# Designing an antibody against a T9SS sorting domain

The target is a T9SS type A sorting domain-containing protein from Flavobacteriaceae. Its site spans strands and loops that mix hydrophobic, polar and charged side chains.

Target sequence: MKILYLTAFLLVSLWSYGQEKPTAETGPSQEIPNFKLYPNPAYSDVVYITSDYNDTKIITVYDVLGEVVLRDRISTNSLNISRLVPGVYVLQVKERHKSMTRKLVVK

Starting antibody Fv: VH: EVQLQQSGAELVRPGALVKLSCKASGFSIYDYFIHWVKQRPEQGLELIGWILPLFGMIIYDPKFQDKASITADTSSNTAYLQLSSLTSEDTAVYYCARADDDDFSYWGQGTTLTVSS VL: DIKMTQSPSSMSASLGESVTITCKASRDIGKGISWYQQKPWKSPKTLIYYGSEVADGVPSRFSGSGSGQDYSLTISSLESDDTATYYCLQQFNRYSTFGSGTKLELK

In silico complex, binder last:
Amino acid sequence: MKILYLTAFLLVSLWSYGQEKPTAETGPSQEIPNFKLYPNPAYSDVVYITSDYNDTKIITVYDVLGEVVLRDRISTNSLNISRLVPGVYVLQVKERHKSMTRKLVVK
Amino acid sequence: EVQLQQSGAELVRPGALVKLSCKASGFSIYDYFIHWVKQRPEQGLELIGWILPLFGMIIYDPKFQDKASITADTSSNTAYLQLSSLTSEDTAVYYCARADDDDFSYWGQGTTLTVSS
Amino acid sequence: DIKMTQSPSSMSASLGESVTITCKASRDIGKGISWYQQKPWKSPKTLIYYGSEVADGVPSRFSGSGSGQDYSLTISSLESDDTATYYCLQQFNRYSTFGSGTKLELK
């Protein structure tokens, strides 16, 4: 216990410095630029998905058991989540052949 | 660029155990679905299962529930498929693939497994 | 358990012809279908996903259509490079299921 904290530089800030996965190799082609999903947690029937492109998006939402609970193709930045019950979900977005995965919390 | 580099061909005896690897580059496997797919000669493609490390989710097709074990090591950015109690029915090419929504855009080169007495 | 019945199992066609490969699902799978091309000794390549979305770098002569339980891949203006095996895949649930494949040969 003590050795783990001490060898990990004692403070959360030093710990956080070493925990981020390298993303240098993903920069050229795979991530959707300036991707945002909000609000998260979601309290209403709509969330917004924005990017530098703001283009047509394919959306797939999975529950914690791995079942697909929502598929949608949106040409605006709004996603209707009214069919989702409160819970935690995996949201995957594809836009201009790039993709992002996010945790979505519905309240 | 996104790549999935799979381990080399394996020749094993019946009843043995083998562990195949799939090393990703250009993305972190933590955030993506990695699927394992079996292709026997003249049998086509079969999903074995998939892993999403972000939630610790691992799903197996029922046919492979007692045959396969899928794991991932995010520190080495590598997914694994372990196959046990090998028989001649397990002789196949095994692929790993990253799925983006309904698009299996990135496939490894495949690993040939031969189970021979 | 969703079964995908793909037909035909093989076919021959001439350059410039149009061909259609079909898949029938054992239940309604909505937009949860994709199509793959596999050449000998190579990994599969995505042609179509989300029912009818054309994948990056895939020529427009490939098109996907269908709904409910009946789906098809159409290849117009066949080229010699189209000699391959084609698979449908349902991704409606967490246990994705491939069709049995269609081997296409050019005369």
């Amino acid at each position: 216990m003590k050795i783990l904290y001490l060898t990990a530089f004692l403070l959360v800030s030093l710990w956080s410095y070493g925990q981020e996965k390298p993303t240098a190799e993903t920069g050229p082609s795979q991530e959707i630029p300036n991707f945002k999903l909000y609000p998260n947690p979601a309290y209403s029937d709509v969330v917004y998905i924005t990017s530098d492109y703001n283009d047509t998006k394919i959306i797939t939402v999975y529950d914690v058991l791995g079942e697909v609970v929502l598929r949608d193709r949106i040409s605006t930045n709004s996603l209707n989540i009214s069919r989702l019950v409160p819970g935690v979900y995996v949201l995957q977005v594809k836009e201009r052949h790039k993709s992002m995965t996010r945790k979505l919390v519905v309240k | 660029e996104v790549q999935l580099q799979q381990s080399g061909a394996e020749l094993v005896r019946p009843g043995a155990l083998v562990k195949l690897s799939c090393k990703a580059s250009g993305f972190s496997i933590y955030d993506y679905f990695i699927h394992w797919v079996k292709q026997r000669p003249e049998q086509g493609l079969e999903l074995i299962g998939w892993i999403l490390p972000l939630f610790g989710m691992i799903i197996y097709d029922p046919k492979f529930q007692d045959k396969a074990s899928i794991t991932a090591d995010t520190s080495s950015n590598t997914a694994y498929l372990q196959l046990s109690s090998l028989t001649s029915e397990d002789t196949a090419v095994y692929y790993c693939a990253r799925a983006d929504d309904d698009d299996f855009s990135y496939w490894g080169q495949g690993t040939t497994l031969t189970v021979s007495s | 358990d969703i079964k995908m019945t793909q037909s035909p199992s093989s076919m021959s066609a001439s350059l410039g012809e149009s061909v259609t490969i079909t898949c029938k699902a054992s239940r309604d799978i909505g937009k949860g279908i994709s199509w793959y091309q596999q050449k000998p000794w190579k990994s599969p390549k995505t042609l179509i996903y989300y029912g009818s979305e054309v994948a990056d770098g895939v020529p427009s002569r490939f098109s996907g259509s269908g709904s409910g339980q009946d789906y098809s891949l159409t290849i117009s203006s066949l080229e010699s490079d189209d000699t391959a095996t084609y698979y449908c895949l349902q991704q409606f649930n967490r246990y994705s299921t491939f069709g049995s494949g269609t081997k296409l040969e050019l005369k």

Binder residues are marked HC (heavy chain) or LC (light chain), and unmarked residues are the target's. Numbering is sequential along each chain. However plausible, all structures and binding effects here are computed, not measured. Each design is compared with the reference, the best so far.

## LC Arg94 to Lys

Problem: What does LC Arg94 to Lys do in CDR-L3?

Solution: Predicted binding holds level, and arginine stays. Either cation forms a salt bridge with Glu67, lies against Gly66 and hydrogen-bonds to the Leu65 backbone.

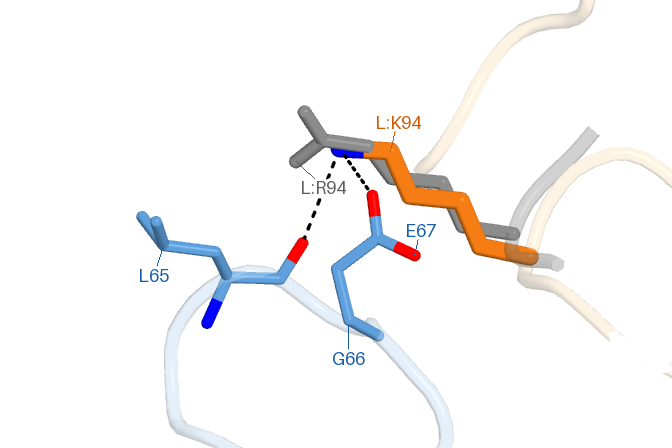
LC Arg94 (gray) to Lys (orange), with target Leu65, Gly66 and Glu67 (blue). Throughout, dashed lines are the polar contacts of just the one model drawn; the text follows the consensus of the predictions, so the two can differ.

## HC Ser105 to Leu

Problem: How does HC Ser105 to Leu fare in CDR-H3?

Solution: It is computed to be unfavorable. Serine hydrogen-bonds to Lys94, while leucine finds no lasting contact. The missing hydroxyl or added bulk may be responsible, and serine stays.

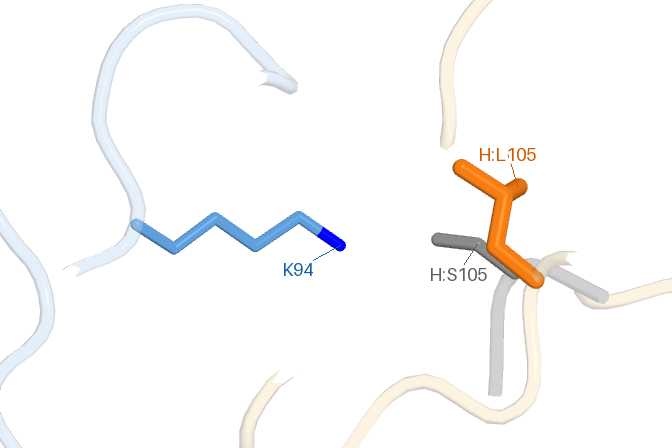
HC Ser105 to Leu, with target Lys94.

## LC Gly32 to Glu and LC Tyr50 to Trp

Problem: What if LC Gly32 to Glu in CDR-L1 accompanies LC Tyr50 to Trp in CDR-L2?

Solution: A large predicted loss rules the pair out. Glycine grazes Arg71, while tyrosine rests against Ile58, Arg71 and Arg73 and bonds to the Arg73 backbone. The variant cannot be placed reliably, so crowding is only a guess.

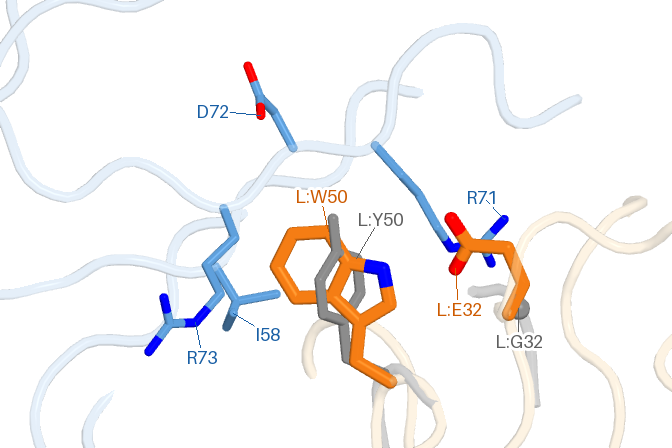
LC Gly32 to Glu and LC Tyr50 to Trp, overlaid on the earlier pose, with target Ile58, Arg71 and Arg73.

## HC Tyr32 to Arg

Problem: What follows from HC Tyr32 to Arg in CDR-H1?

Solution: A large predicted gain makes this the reference. Tyrosine hydrogen-bonds to the Ser99 backbone. Arginine keeps that bond and also reaches the Ser99 side chain and Gln30 backbone. Its multiple donors apparently outweigh reduced packing by HC Phe33 and HC Phe55, and the approach of HC Asp31 to like-charged Glu31.

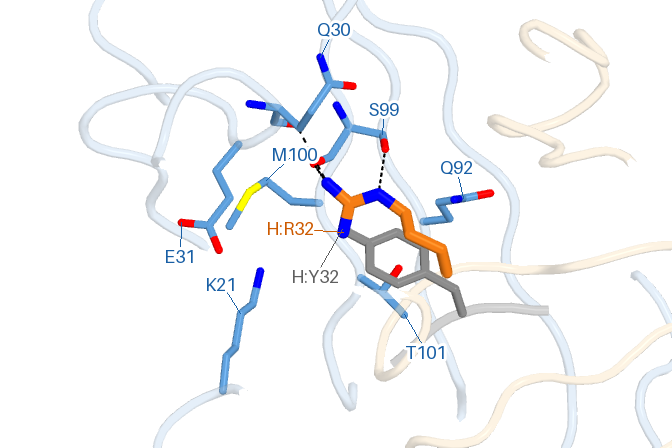
HC Tyr32 to Arg, with target Gln30, Glu31 and Ser99.

## LC Arg94 to Lys, revisited

Problem: How does LC Arg94 to Lys behave in this reference?

Solution: The prediction is again neutral, so arginine remains. Lysine reproduces its contacts with Leu65, Gly66 and Glu67, suggesting that either long cation suits this loop.

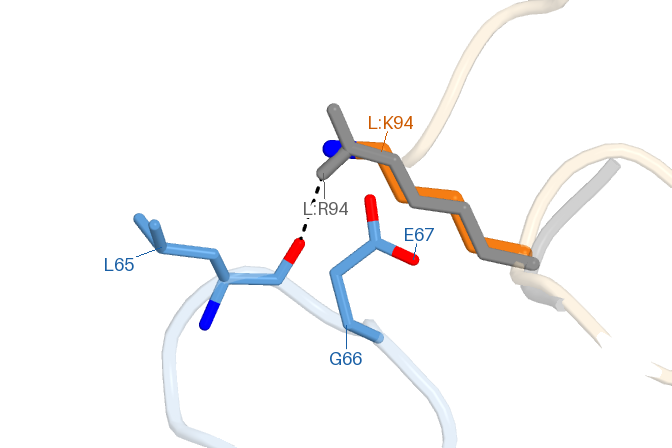
LC Arg94 to Lys, with target Leu65, Gly66 and Glu67.

## LC Glu53 to Asp

Problem: Does shortening LC Glu53 to Asp matter in CDR-L2?

Solution: Computed binding scarcely moves, and glutamate stays. Both acids reach Arg73 to form a salt bridge.

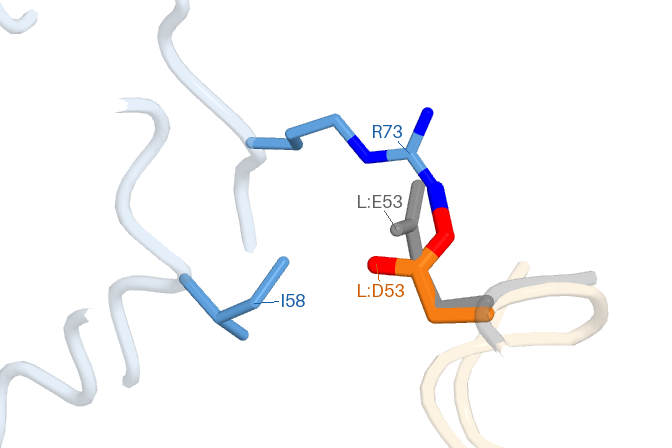
LC Glu53 to Asp, with target Ile58 and Arg73.

## HC Ser28 to Asn

Problem: What about HC Ser28 to Asn in CDR-H1?

Solution: The swap is predicted to be neutral and is set aside. Serine brushes Glu25, and asparagine only skims Thr23 through Thr26, suggesting a peripheral position.

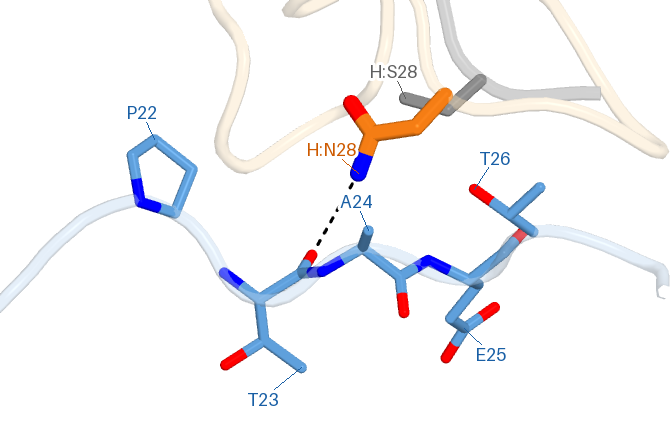
HC Ser28 to Asn, with target Pro22 through Thr26.

## HC Asp103 to Trp

Problem: How does CDR-H3 respond to HC Asp103 to Trp?

Solution: The predicted loss is large, so aspartate stays. It sits against Lys94 in a salt bridge, whereas the bulky, uncharged indole makes no stable contact.

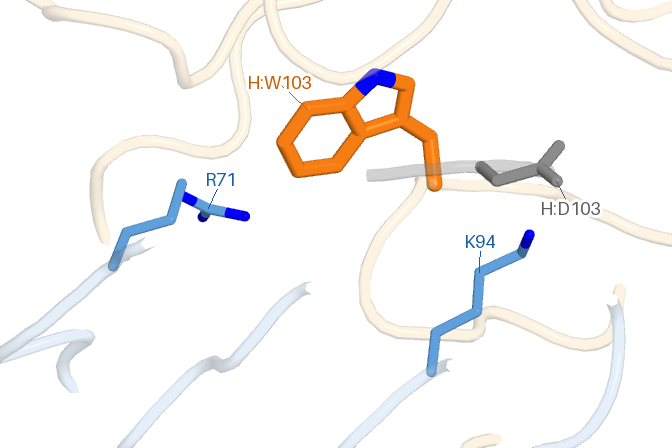
HC Asp103 to Trp, with target Arg71 and Lys94.

## HC Arg98 to Ser and LC Arg94 to His

Problem: What happens with HC Arg98 to Ser in CDR-H3 plus LC Arg94 to His?

Solution: The pair is computed to be strongly unfavorable and is dropped. In the reference, HC Arg98 hydrogen-bonds to Gln30 and LC Arg94 pairs with Glu67. The variant has no trustworthy binding geometry, and neither swap can be singled out.

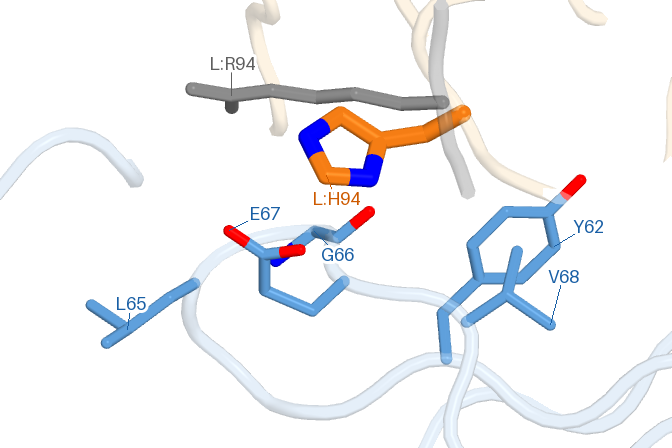
LC Arg94 to His, with target Leu65, Gly66 and Glu67.

## HC Asp100 to Ser

Problem: Where does HC Asp100 to Ser, in CDR-H3, lead?

Solution: It brings a large predicted loss, so aspartate remains. The acid nestles against Ser99 and hydrogen-bonds to it, while serine, perhaps too short, holds no contact. HC Asp101 also loses bonds to the Thr60 and Lys94 backbones, although HC Asp102 gains a salt bridge with Arg71.

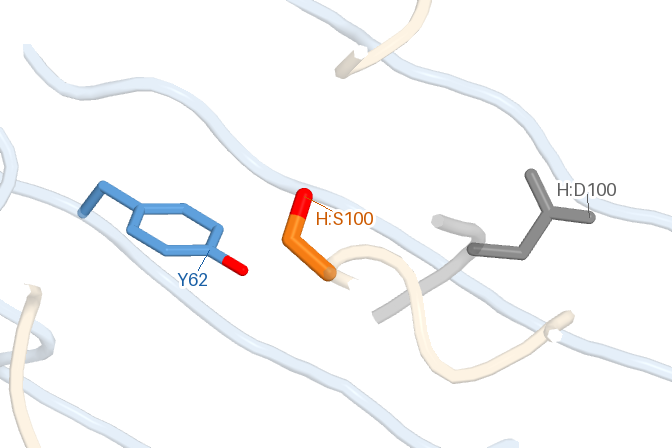
HC Asp100 to Ser, with the old binder overlaid on the new pose and target Tyr62 shown.

## HC Arg32 to Asn

Problem: What does HC Arg32 to Asn change?

Solution: It is computed to be highly unfavorable, and arginine stays. Asparagine merely grazes Ser99, giving up the bonds to it and Gln30. Reach probably matters, since new contacts elsewhere, including HC Arg98 switching from Gln30 to Ser99, do not compensate.

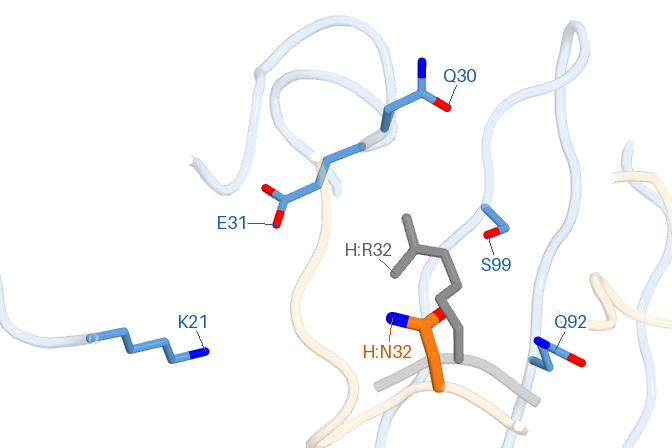
HC Arg32 to Asn, with target Gln30 and Ser99.

## HC Arg98 to Val and HC Asp101 to Arg

Problem: How do HC Arg98 to Val and HC Asp101 to Arg fare together in CDR-H3?

Solution: A large predicted loss excludes them. Valine loses the Gln30 bond. Aspartate hydrogen-bonds with Thr60, Gln92 and Lys94, but the incoming arginine only brushes them. A long cation may fit poorly beside Lys94, though either swap could be responsible.

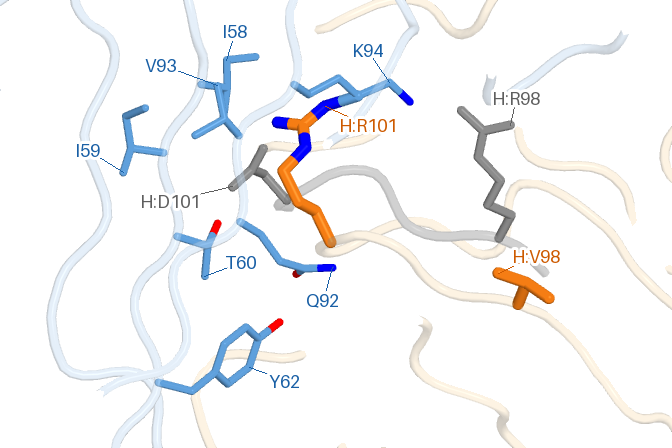
HC Arg98 to Val and HC Asp101 to Arg, with target Thr60, Gln92 and Lys94.

## HC Asp31 to Trp and LC Arg94 to Asn

Problem: What comes of HC Asp31 to Trp in CDR-H1 with LC Arg94 to Asn?

Solution: The predicted loss is large, and neither is kept. Tryptophan removes the like-charge encounter with Glu31 and retains the backbone bond to target Thr101. Asparagine trades the Glu67 salt bridge for a hydrogen bond and releases Leu65. The binder also shifts, losing bonds to Gln30 and Thr60, so blame cannot be divided.

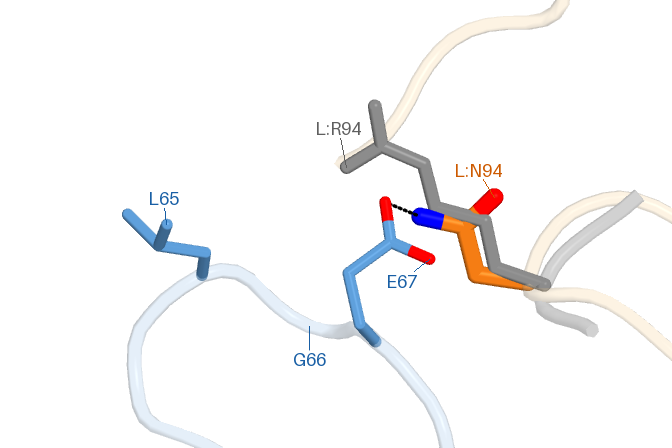
LC Arg94 to Asn, with target Leu65, Gly66 and Glu67.

## HC Phe55 to Met and HC Asp101 to Thr

Problem: What if HC Phe55 to Met in CDR-H2 joins HC Asp101 to Thr?

Solution: The pair is computed to be favorable and becomes the reference. Flexible methionine keeps phenylalanine's contacts with Val90 and Lys103 and adds Val88. Threonine gives up hydrogen bonds to Thr60 and Lys94 but extends packing to Val93 and Lys94. Elsewhere, HC Asp102 pairs with Arg71, while HC Arg32 and HC Arg98 release Gln30. Better packing may explain the gain, though neither swap is tested alone.

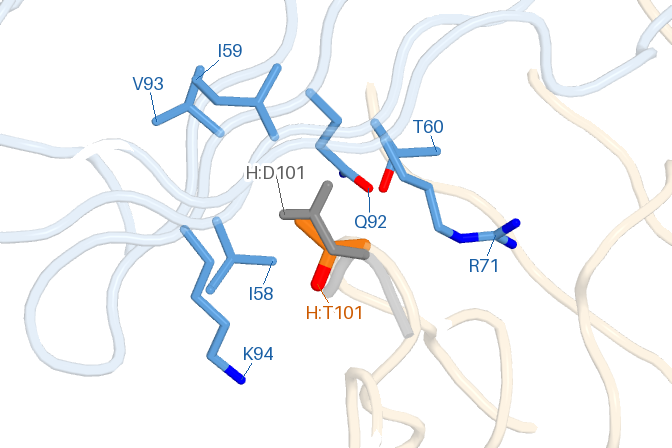
HC Asp101 to Thr, with target Ile58, Thr60, Gln92, Val93 and Lys94.

## HC Ser105 to Ala and LC Gly32 to Ala

Problem: What do HC Ser105 to Ala and LC Gly32 to Ala do together?

Solution: Predicted binding is about level, so the reference stands. HC Ala105 only grazes Lys94, as serine now does. LC Ala32 settles against Arg71, but LC Tyr50 loses its bond to the Arg73 backbone. Such changes may cancel.

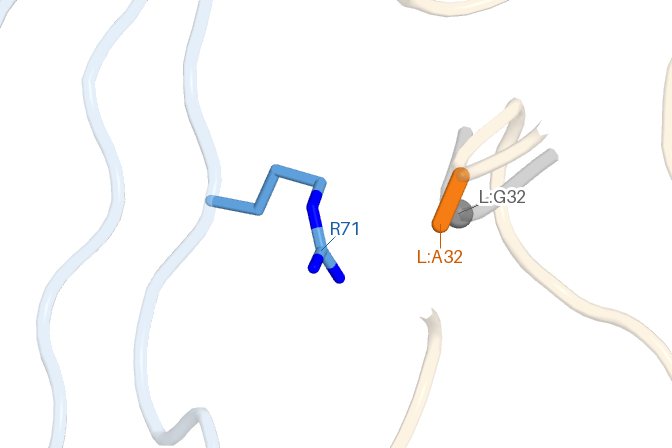
LC Gly32 to Ala, with target Arg71.

## LC Lys31 to Leu

Problem: How does LC Lys31 to Leu fare in CDR-L1?

Solution: No clear change is predicted, and lysine stays. Leucine leans on Arg71, which lysine hardly reaches, but HC Thr101 loses packing against Gln92, Val93 and Lys94, possibly offsetting that contact.

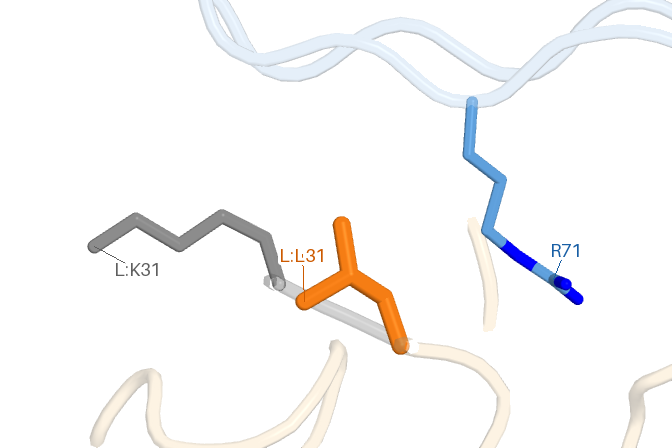
LC Lys31 to Leu, with target Arg71.

## What this target wants

The best design carries HC Tyr32 to Arg, HC Phe55 to Met and HC Asp101 to Thr. It shows a large predicted gain over the start, with a confidently modelled interface.

Final sequence: VH: EVQLQQSGAELVRPGALVKLSCKASGFSIYDRFIHWVKQRPEQGLELIGWILPLMGMIIYDPKFQDKASITADTSSNTAYLQLSSLTSEDTAVYYCARADTDDFSYWGQGTTLTVSS VL: DIKMTQSPSSMSASLGESVTITCKASRDIGKGISWYQQKPWKSPKTLIYYGSEVADGVPSRFSGSGSGQDYSLTISSLESDDTATYYCLQQFNRYSTFGSGTKLELK

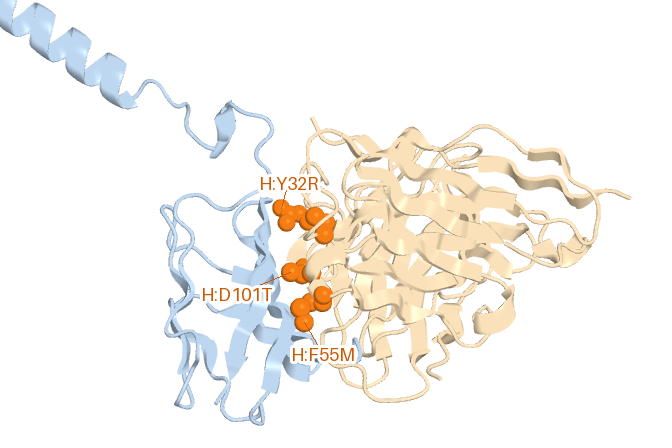
The final complex, with the target pale blue, the binder pale orange and the changed side chains as orange spheres.

The predictions favor a long hydrogen-bond donor, HC Arg32, near Ser99, and acids at HC Asp100 and HC Asp103, facing Ser99 and Lys94 respectively. As a pair, they favor flexible, hydrophobic HC Met55 over Val88 and Val90 and compact HC Thr101 against Ile58 and Gln92. Either arginine or lysine serves at LC position 94 opposite Glu67, and either acid at LC position 53 opposite Arg73.

They disfavor asparagine at HC position 32, serine at HC position 100, and bulky hydrophobes at HC positions 103 and 105. Paired swaps argue less firmly for keeping HC Asp31, HC Arg98, LC Tyr50 and a small residue at LC position 32, and for avoiding arginine at HC position 101.